Reading a minibinder's interface, change by change

Our starting design is a 65-residue minibinder with two helices, and it has no reliably predicted position on its target, a putative gamma-glutamylcyclotransferase from Insolitispirillum peregrinum.

Target: MTPSFAIQHAGQAAQDEPLFVFGSLMDMDLLAVVLGDCQHLRHAAAVLPGYRRCCVEDEVFPIVVQDDISTVDGLLVHGLTARDLDRILFFEGPAYALLPCEVDHLDSDRRRRTPARAFFATALLSPRPQSWDYAYWQAQEKPLALNIAAETMALYGSVAASDLSGALWDGIKARAVARLSTGEGIRCAA

Starting binder: MSDPQRIFEKSRRVLMDQLDRLRDEPGTMTEQDFMILAHVREYFLINREKYRAELIRDFATGKLQ

Folding the sequences together gives this model.
């Protein structure tokens, strides 16, 4: 049977469905920068079957691509409010589409198929064959990523995500690099 | 997060490639593929309209640049 071309379909997930995260948003420090307040959230281990997590050309964050024999370990995030999701949508930007999926919820020795949502790559991002290494990202890329996220989220509510381009985006990156280079966090801790 | 301007420039090519796939290999398109295509189309149209509006405003007000 040929699928319908109707644009209206059941891809719109319920507000209380959990978000499956498989990249930088697994990091609690980054998530806190994006959301501001994440004390209301609950996390659970989960697996996305039929995909592999890979590196992206010219980027330090991952995508998932279909691969029938692979799985992706990640986290289900419960308790997201409408505002939380709007902030995440702003942060993720247009290269990802938030789409329904099903994941295996891991609870001790039990797996349960659970409806969820995840940010799937559009063809706007080019995968590399290498698997994305979360521990490497946390060790090497996270400090800059936190500052980029902070500079990005400072604009939430002031501009639309589609307006983050050209000079505005260059400014975000430049300020994030400058802030990292001055050692401001180290000075406050000492 | 990717450079939004780089993503915008790529979105036109992606749309054309997906429309060609729909024409030439329609049986390979899943429901998720259609939702992704719709997402990319919407992103392209929003940004194309923004750039047109910015150009029109610059022309209407521009005498110092």
């Amino acid at each position: 049977m040929t699928p319908s071309f109707a644009i209206q379909h059941a891809g719109q997930a319920a507000q209380d469905e959990p978000l499956f995260v498989f990249g930088s948003l697994m990091d609690m420090d980054l998530l806190a920068v994006v959301l501001g307040d994440c004390q209301h959230l609950r996390h659970a281990a989960a697996v996305l079957p039929g995909y592999r997590r890979c590196c992206v050309e010219d980027e330090v964050f991952p995508i998932v691509v279909q691969d029938d024999i692979s799985t992706v370990d990640g986290l289900l995030v419960h308790g997201l409010t409408a505002r939380d999701l709007d902030r995440i949508l702003f942060f993720e930007g247009p290269a990802y589409a938030l789409l329904p999926c099903e994941v295996d919820h891991l609870d001790s020795d039990r797996r349960r198929r659970t409806p969820a949502r995840a940010f799937f790559a559009t063809a706007l991002l080019s995968p590399r064959p290498q698997s994305w290494d979360y521990a490497y990202w946390q060790a090497q890329e996270k400090p800059l990523a936190l500052n980029i996220a902070a500079e990005t989220m400072a604009l939430y509510g002031s501009v639309a995500a589609s307006d983050l381009s050209g000079a505005l985006w260059d400014g975000i990156k430049a300020r994030a690099v400058a802030r990292l280079s001055t050692g401001e966090g180290i000075r406050c801790a000492a | 997060m990717s450079d939004p301007q780089r993503i915008f420039e790529k979105s036109r090519r992606v749309l054309m490639d997906q429309l060609d796939r729909l024409r030439d290999e329609p049986g390979t398109m899943t429901e998720q593929d259609f939702m992704i295509l719709a997402h990319v189309r919407e992103y392209f149209l929003i940004n194309r309209e923004k750039y047109r509006a910015e150009l029109i405003r610059d022309f209407a007000t521009g005498k110092l640049q």

All structures and effects here come from computed predictions, not measurements. Every change is to the binder, and residues are the binder's unless assigned to the target.

Round 1 is p.Ile46Phe + p.Lys50Asn, in the second helix, where neither residue has a dependable contact yet. Does adding a ring and removing a charge undermine the running best?

Prediction: Yes, it undermines it. The binder remains unplaced, so no contact explains why.

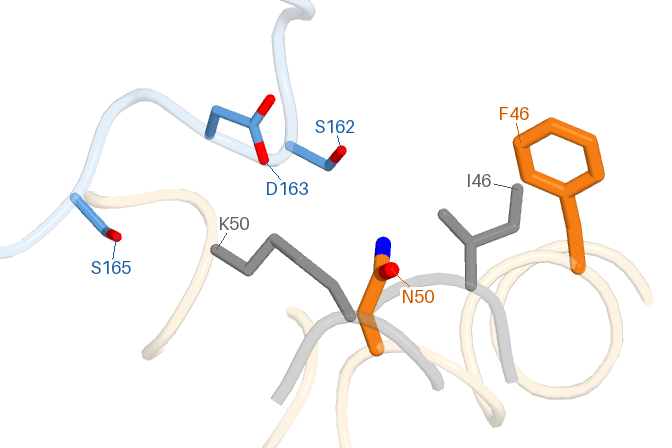
The changes p.Ile46Phe + p.Lys50Asn near target Ser162, Asp163 and Ser165, with old side chains gray, new ones orange and target residues blue. Here and below, any dashes link polar atoms that lie close in one sampled model; the discussion ignores those that don't recur across predictions.

Round 2, p.Asp3Phe, replaces a first-helix acid, also without known partners, with an aromatic ring. Does it strengthen or weaken the complex?

Prediction: It weakens it. The binder's position stays uncertain, as does the cause.

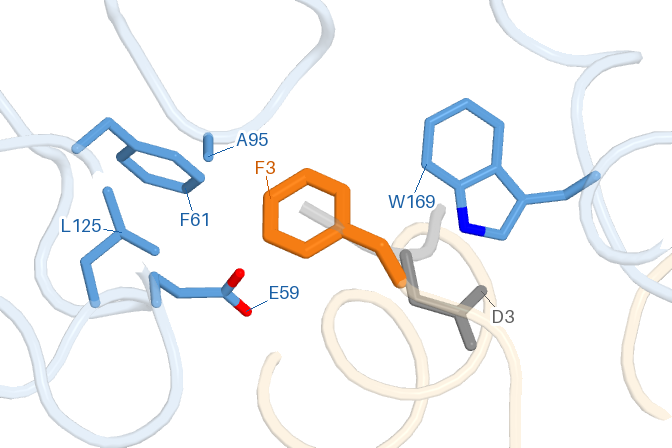
The change p.Asp3Phe with target Glu59, Phe61, Ala95, Leu125 and Trp169.

Round 3, p.Gln32Leu, removes a second-helix amide with no established contact. Is this variant a stronger binder?

Prediction: No, weaker. Leucine's side chain cannot hydrogen-bond, but without a trustworthy pose we cannot blame that.

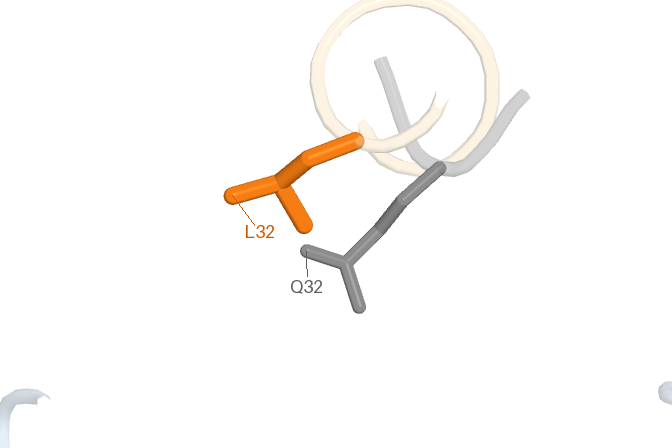
The change p.Gln32Leu, old binder superimposed on the new pose, with no target residue close enough to draw.

Round 4, p.Gln18Gly, strips the side chain from a first-helix residue with no known partner. Is binding up, down or flat?

Prediction: Up, and this becomes the running best. The binder now settles on the target, although Gly18 makes no steady contact. Glycine's flexibility might help indirectly, but that is conjecture.

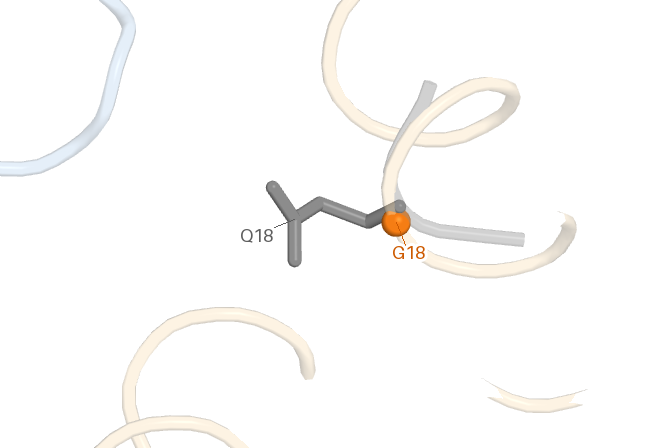
The change p.Gln18Gly, with no target residue in drawing range.

Round 5, p.Phe44Tyr, adds a hydroxyl to a second-helix ring that has no lasting target contact. Does it improve binding?

Prediction: No, it is roughly neutral. Tyr44 also stays clear, and Lys10 loses its hydrogen bond to the backbone of target Leu124 at no evident cost. We keep Phe44.

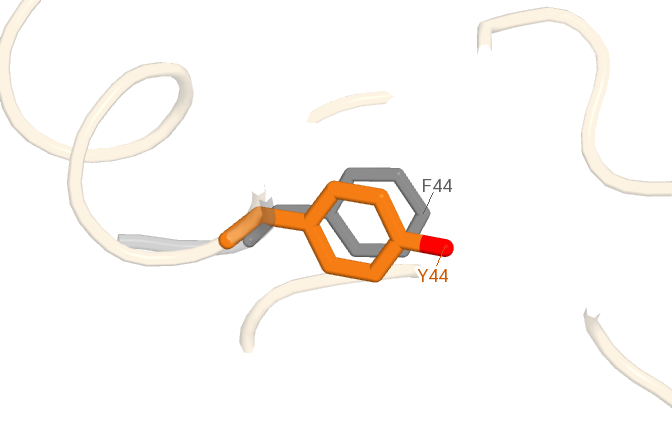
The change p.Phe44Tyr, with no target residue nearby to show.

Round 6, p.Glu54Ser, removes a second-helix charge that holds nothing on the target. Does it undermine the running best?

Prediction: No, it keeps pace, but is not adopted. Ser54 likewise finds no partner, probably explaining the indifference, though His39 gains contact with target Ile7.

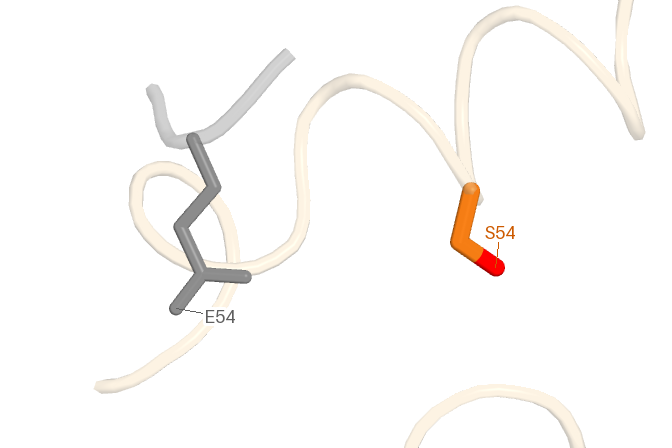
The change p.Glu54Ser, old binder overlaid on the new pose, with no target residue in range.

Round 7, p.Met35Leu, alters a second-helix residue resting against target Leu99 and Pro100. Does it strengthen or weaken the complex?

Prediction: It does neither, so Met35 stays. Leucine reaches only target Leu99, suggesting that either hydrophobic side chain covers this patch adequately.

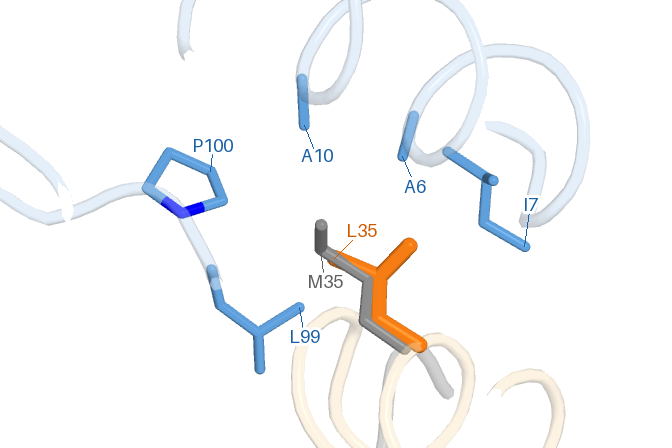
The change p.Met35Leu with target Ala6, Ile7, Ala10, Leu99 and Pro100.

Round 8, p.Ile7Val + p.Glu42Asp, shortens a side chain in each helix. The binder's Ile7 has no steady contact, while Glu42 lies against the target's Ile7. Is this a stronger binder?

Prediction: No, equivalent, and neither change is kept. Val7 grazes target Pro94 and Leu124, while Asp42 loses touch. These effects may be minor, or may cancel.

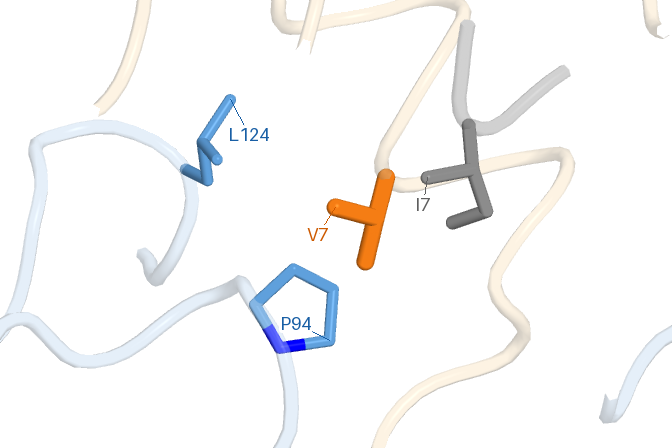
The change p.Ile7Val with target Pro94 and Leu124.

Round 9 is p.Arg41Leu + p.Asn47Gln, in the second helix. Arg41 has no regular partner, and Asn47 just brushes target Ser162. Is binding up, down or flat?

Prediction: Sharply up, and both changes carry forward. Leu41 stays off the target, while Gln47 hydrogen-bonds to the backbone of target Ser162. The pose shifts: Asp3 meets target Gly166 and Ala167, bonding to the latter's backbone, while Met1 leaves target Trp169 and His39 leaves target Thr122. Glutamine's longer reach plausibly helps, but we cannot separate the two changes.

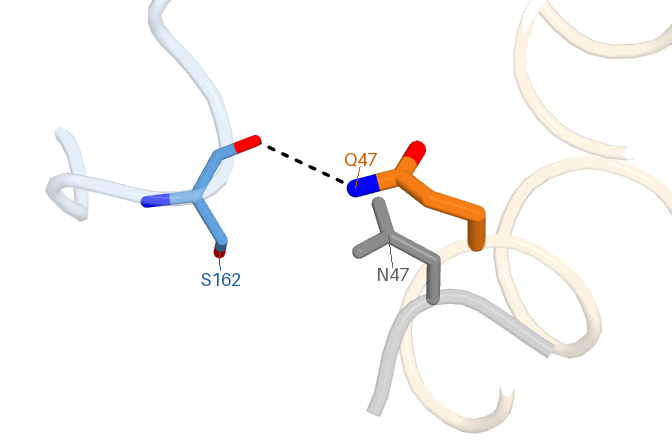
The change p.Asn47Gln with target Ser162.

Round 10 is p.His39Leu + p.Glu42Arg, midway along the second helix. His39 hydrogen-bonds to the backbone of target Pro94 and Tyr96 and rests on target Ala97. Glu42 bonds to target Ser4 and the backbone of target Phe5. Does this pair improve binding?

Prediction: No, it makes binding far worse, and the pose becomes unreliable. Leucine cannot supply histidine's hydrogen bonds, and arginine reverses a charge. Either could be responsible.

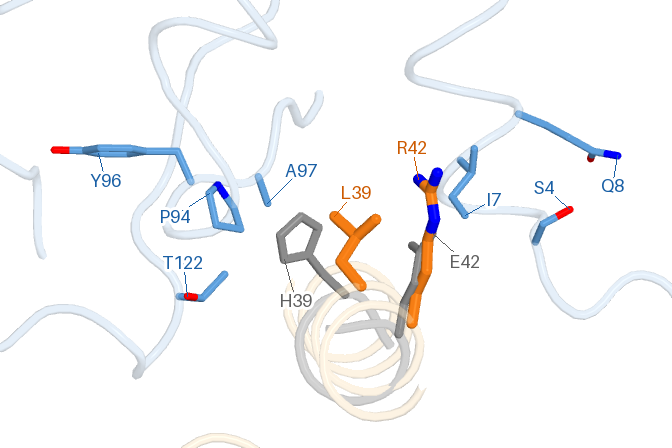
The changes p.His39Leu + p.Glu42Arg with target residues including Ser4, Pro94, Tyr96 and Ala97.

Round 11, p.Val40Ala + p.Glu42Asp, trims Val40, which sits against target Thr122, and the glutamate bonded to target Ser4 and Phe5. Does it undermine the running best?

Prediction: Yes, it undermines it. Ala40 loses contact, and Asp42 merely leans on target Phe5. His39 replaces Ile36 against target Thr122 and gives up its bond to target Pro94. Both shorter side chains may reach too little.

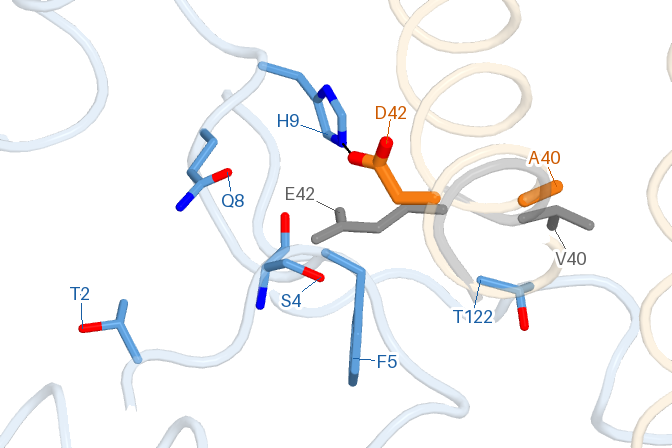
The changes p.Val40Ala + p.Glu42Asp with target residues including Ser4, Phe5 and Thr122.

Round 12, p.Val40Asn + p.Glu42Met, makes that same valine beside target Thr122 polar and that hydrogen-bonding glutamate nonpolar. Does it strengthen or weaken the complex?

Prediction: It weakens it greatly. Asn40 only skims target Thr122, and Met42 finds no steady partner. His39 picks up target Thr122 but loses its bond to target Tyr96. Mismatched polarity at either position is a plausible cause.

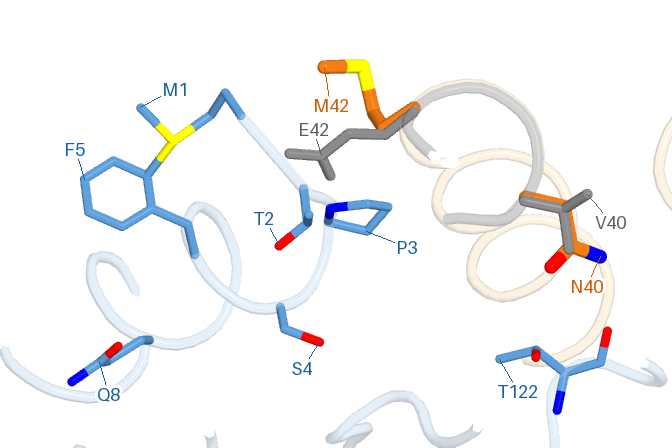
The changes p.Val40Asn + p.Glu42Met with target residues including Pro3, Ser4, Phe5 and Thr122.

Round 13, p.His39Val + p.Tyr43Ile, replaces the histidine bonded to target Pro94 and Tyr96, and a tyrosine one turn along that lies against target Pro94 and Leu124. Is this a stronger binder?

Prediction: No, much weaker, with no dependable pose. These branched side chains lack the rings' flat surfaces and polar groups, and either loss could matter.

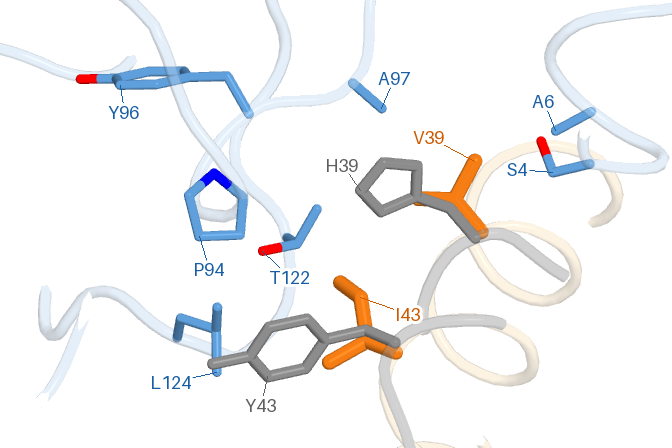
The changes p.His39Val + p.Tyr43Ile with target residues including Pro94, Tyr96, Ala97 and Leu124.

Round 14 is p.Ile7Val alone. In the present pose, the binder's Ile7 presses against target Ser165 and Gly166. Is binding up, down or flat?

Prediction: Up by a large margin, and we keep it. Val7 touches those residues only lightly. Tyr43 gains contact with target Ser162 and a hydrogen bond to target Ser165, while Lys50 loses its bond to the backbone of target Ser162. Less bulk may let this loop settle against Tyr43. Round 8 showed no such benefit, but had another pose and a second change.

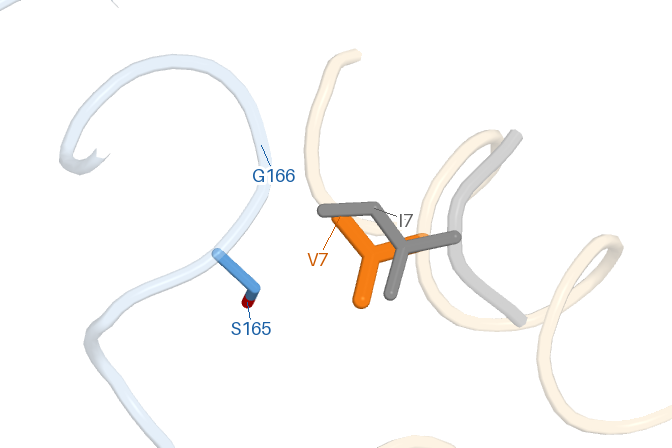
The change p.Ile7Val with target Ser165 and Gly166.

Round 15 is p.Glu42Asp + p.Phe44Tyr. Glu42 touches and hydrogen-bonds to target Ser4, while Phe44 has no steady partner. Does this improve binding?

Prediction: No, it is roughly neutral, and is not kept. Asp42 touches target Ser4 without the bond, and Tyr44 remains unengaged. That bond seems dispensable here, hinting that round 11's loss owed more to Ala40, although the backgrounds differ.

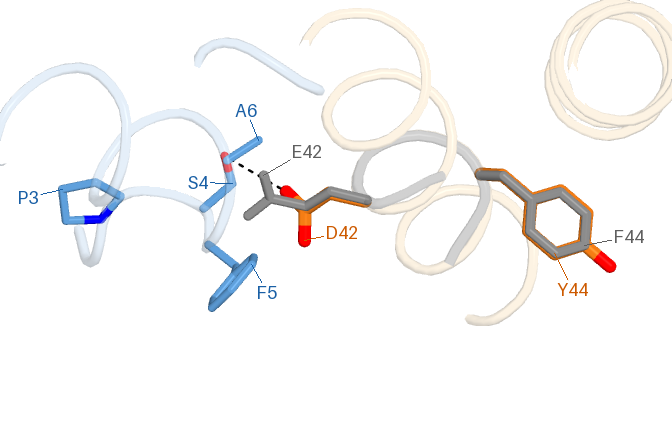
The changes p.Glu42Asp + p.Phe44Tyr with target Pro3, Ser4, Phe5 and Ala6.

The overall best carries p.Ile7Val + p.Gln18Gly + p.Arg41Leu + p.Asn47Gln. It has a confidently modelled interface and is predicted to bind far better than the start.

Final binder: MSDPQRVFEKSRRVLMDGLDRLRDEPGTMTEQDFMILAHVLEYFLIQREKYRAELIRDFATGKLQ

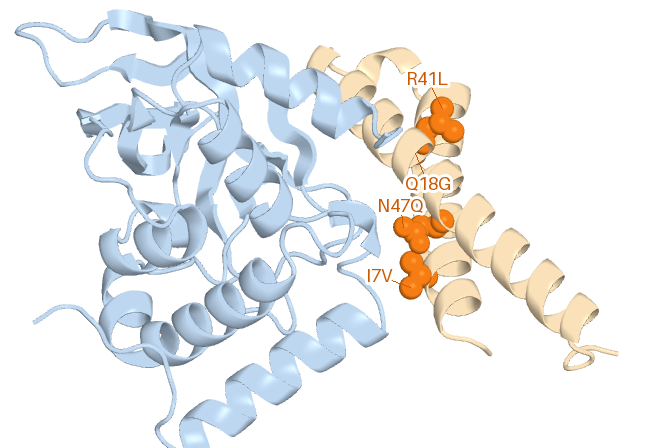
The final complex, target pale blue and binder pale orange, with side chains that differ from the start as orange spheres.

What does this target want? The predictions favor hydrophobic side chains along the second helix: methionine or leucine at 35 against target Leu99, Ile36 against target Leu99 and Thr122, and Val40 against target Thr122. Polar groups flank and divide these contacts, with Gln32 bonding to target Tyr51, His39 to the backbone of target Pro94 and Tyr96, and an acid at 42 beside target Ser4. From the first helix, Lys10 and Val14 meet target Leu124.

Around target residues 162 to 167, they favor the compact Val7 and several polar partners: Asp3 for target Ala167, Tyr43 for target Ser165, Gln47 for target Ser162 and Lys50 for a salt bridge with target Asp163. Ile46 adds packing against target Ser162.

They disfavor aliphatic replacements for His39 and Tyr43, a smaller or polar residue at 40, and a basic or nonpolar one at 42, though all of these were tried only in pairs.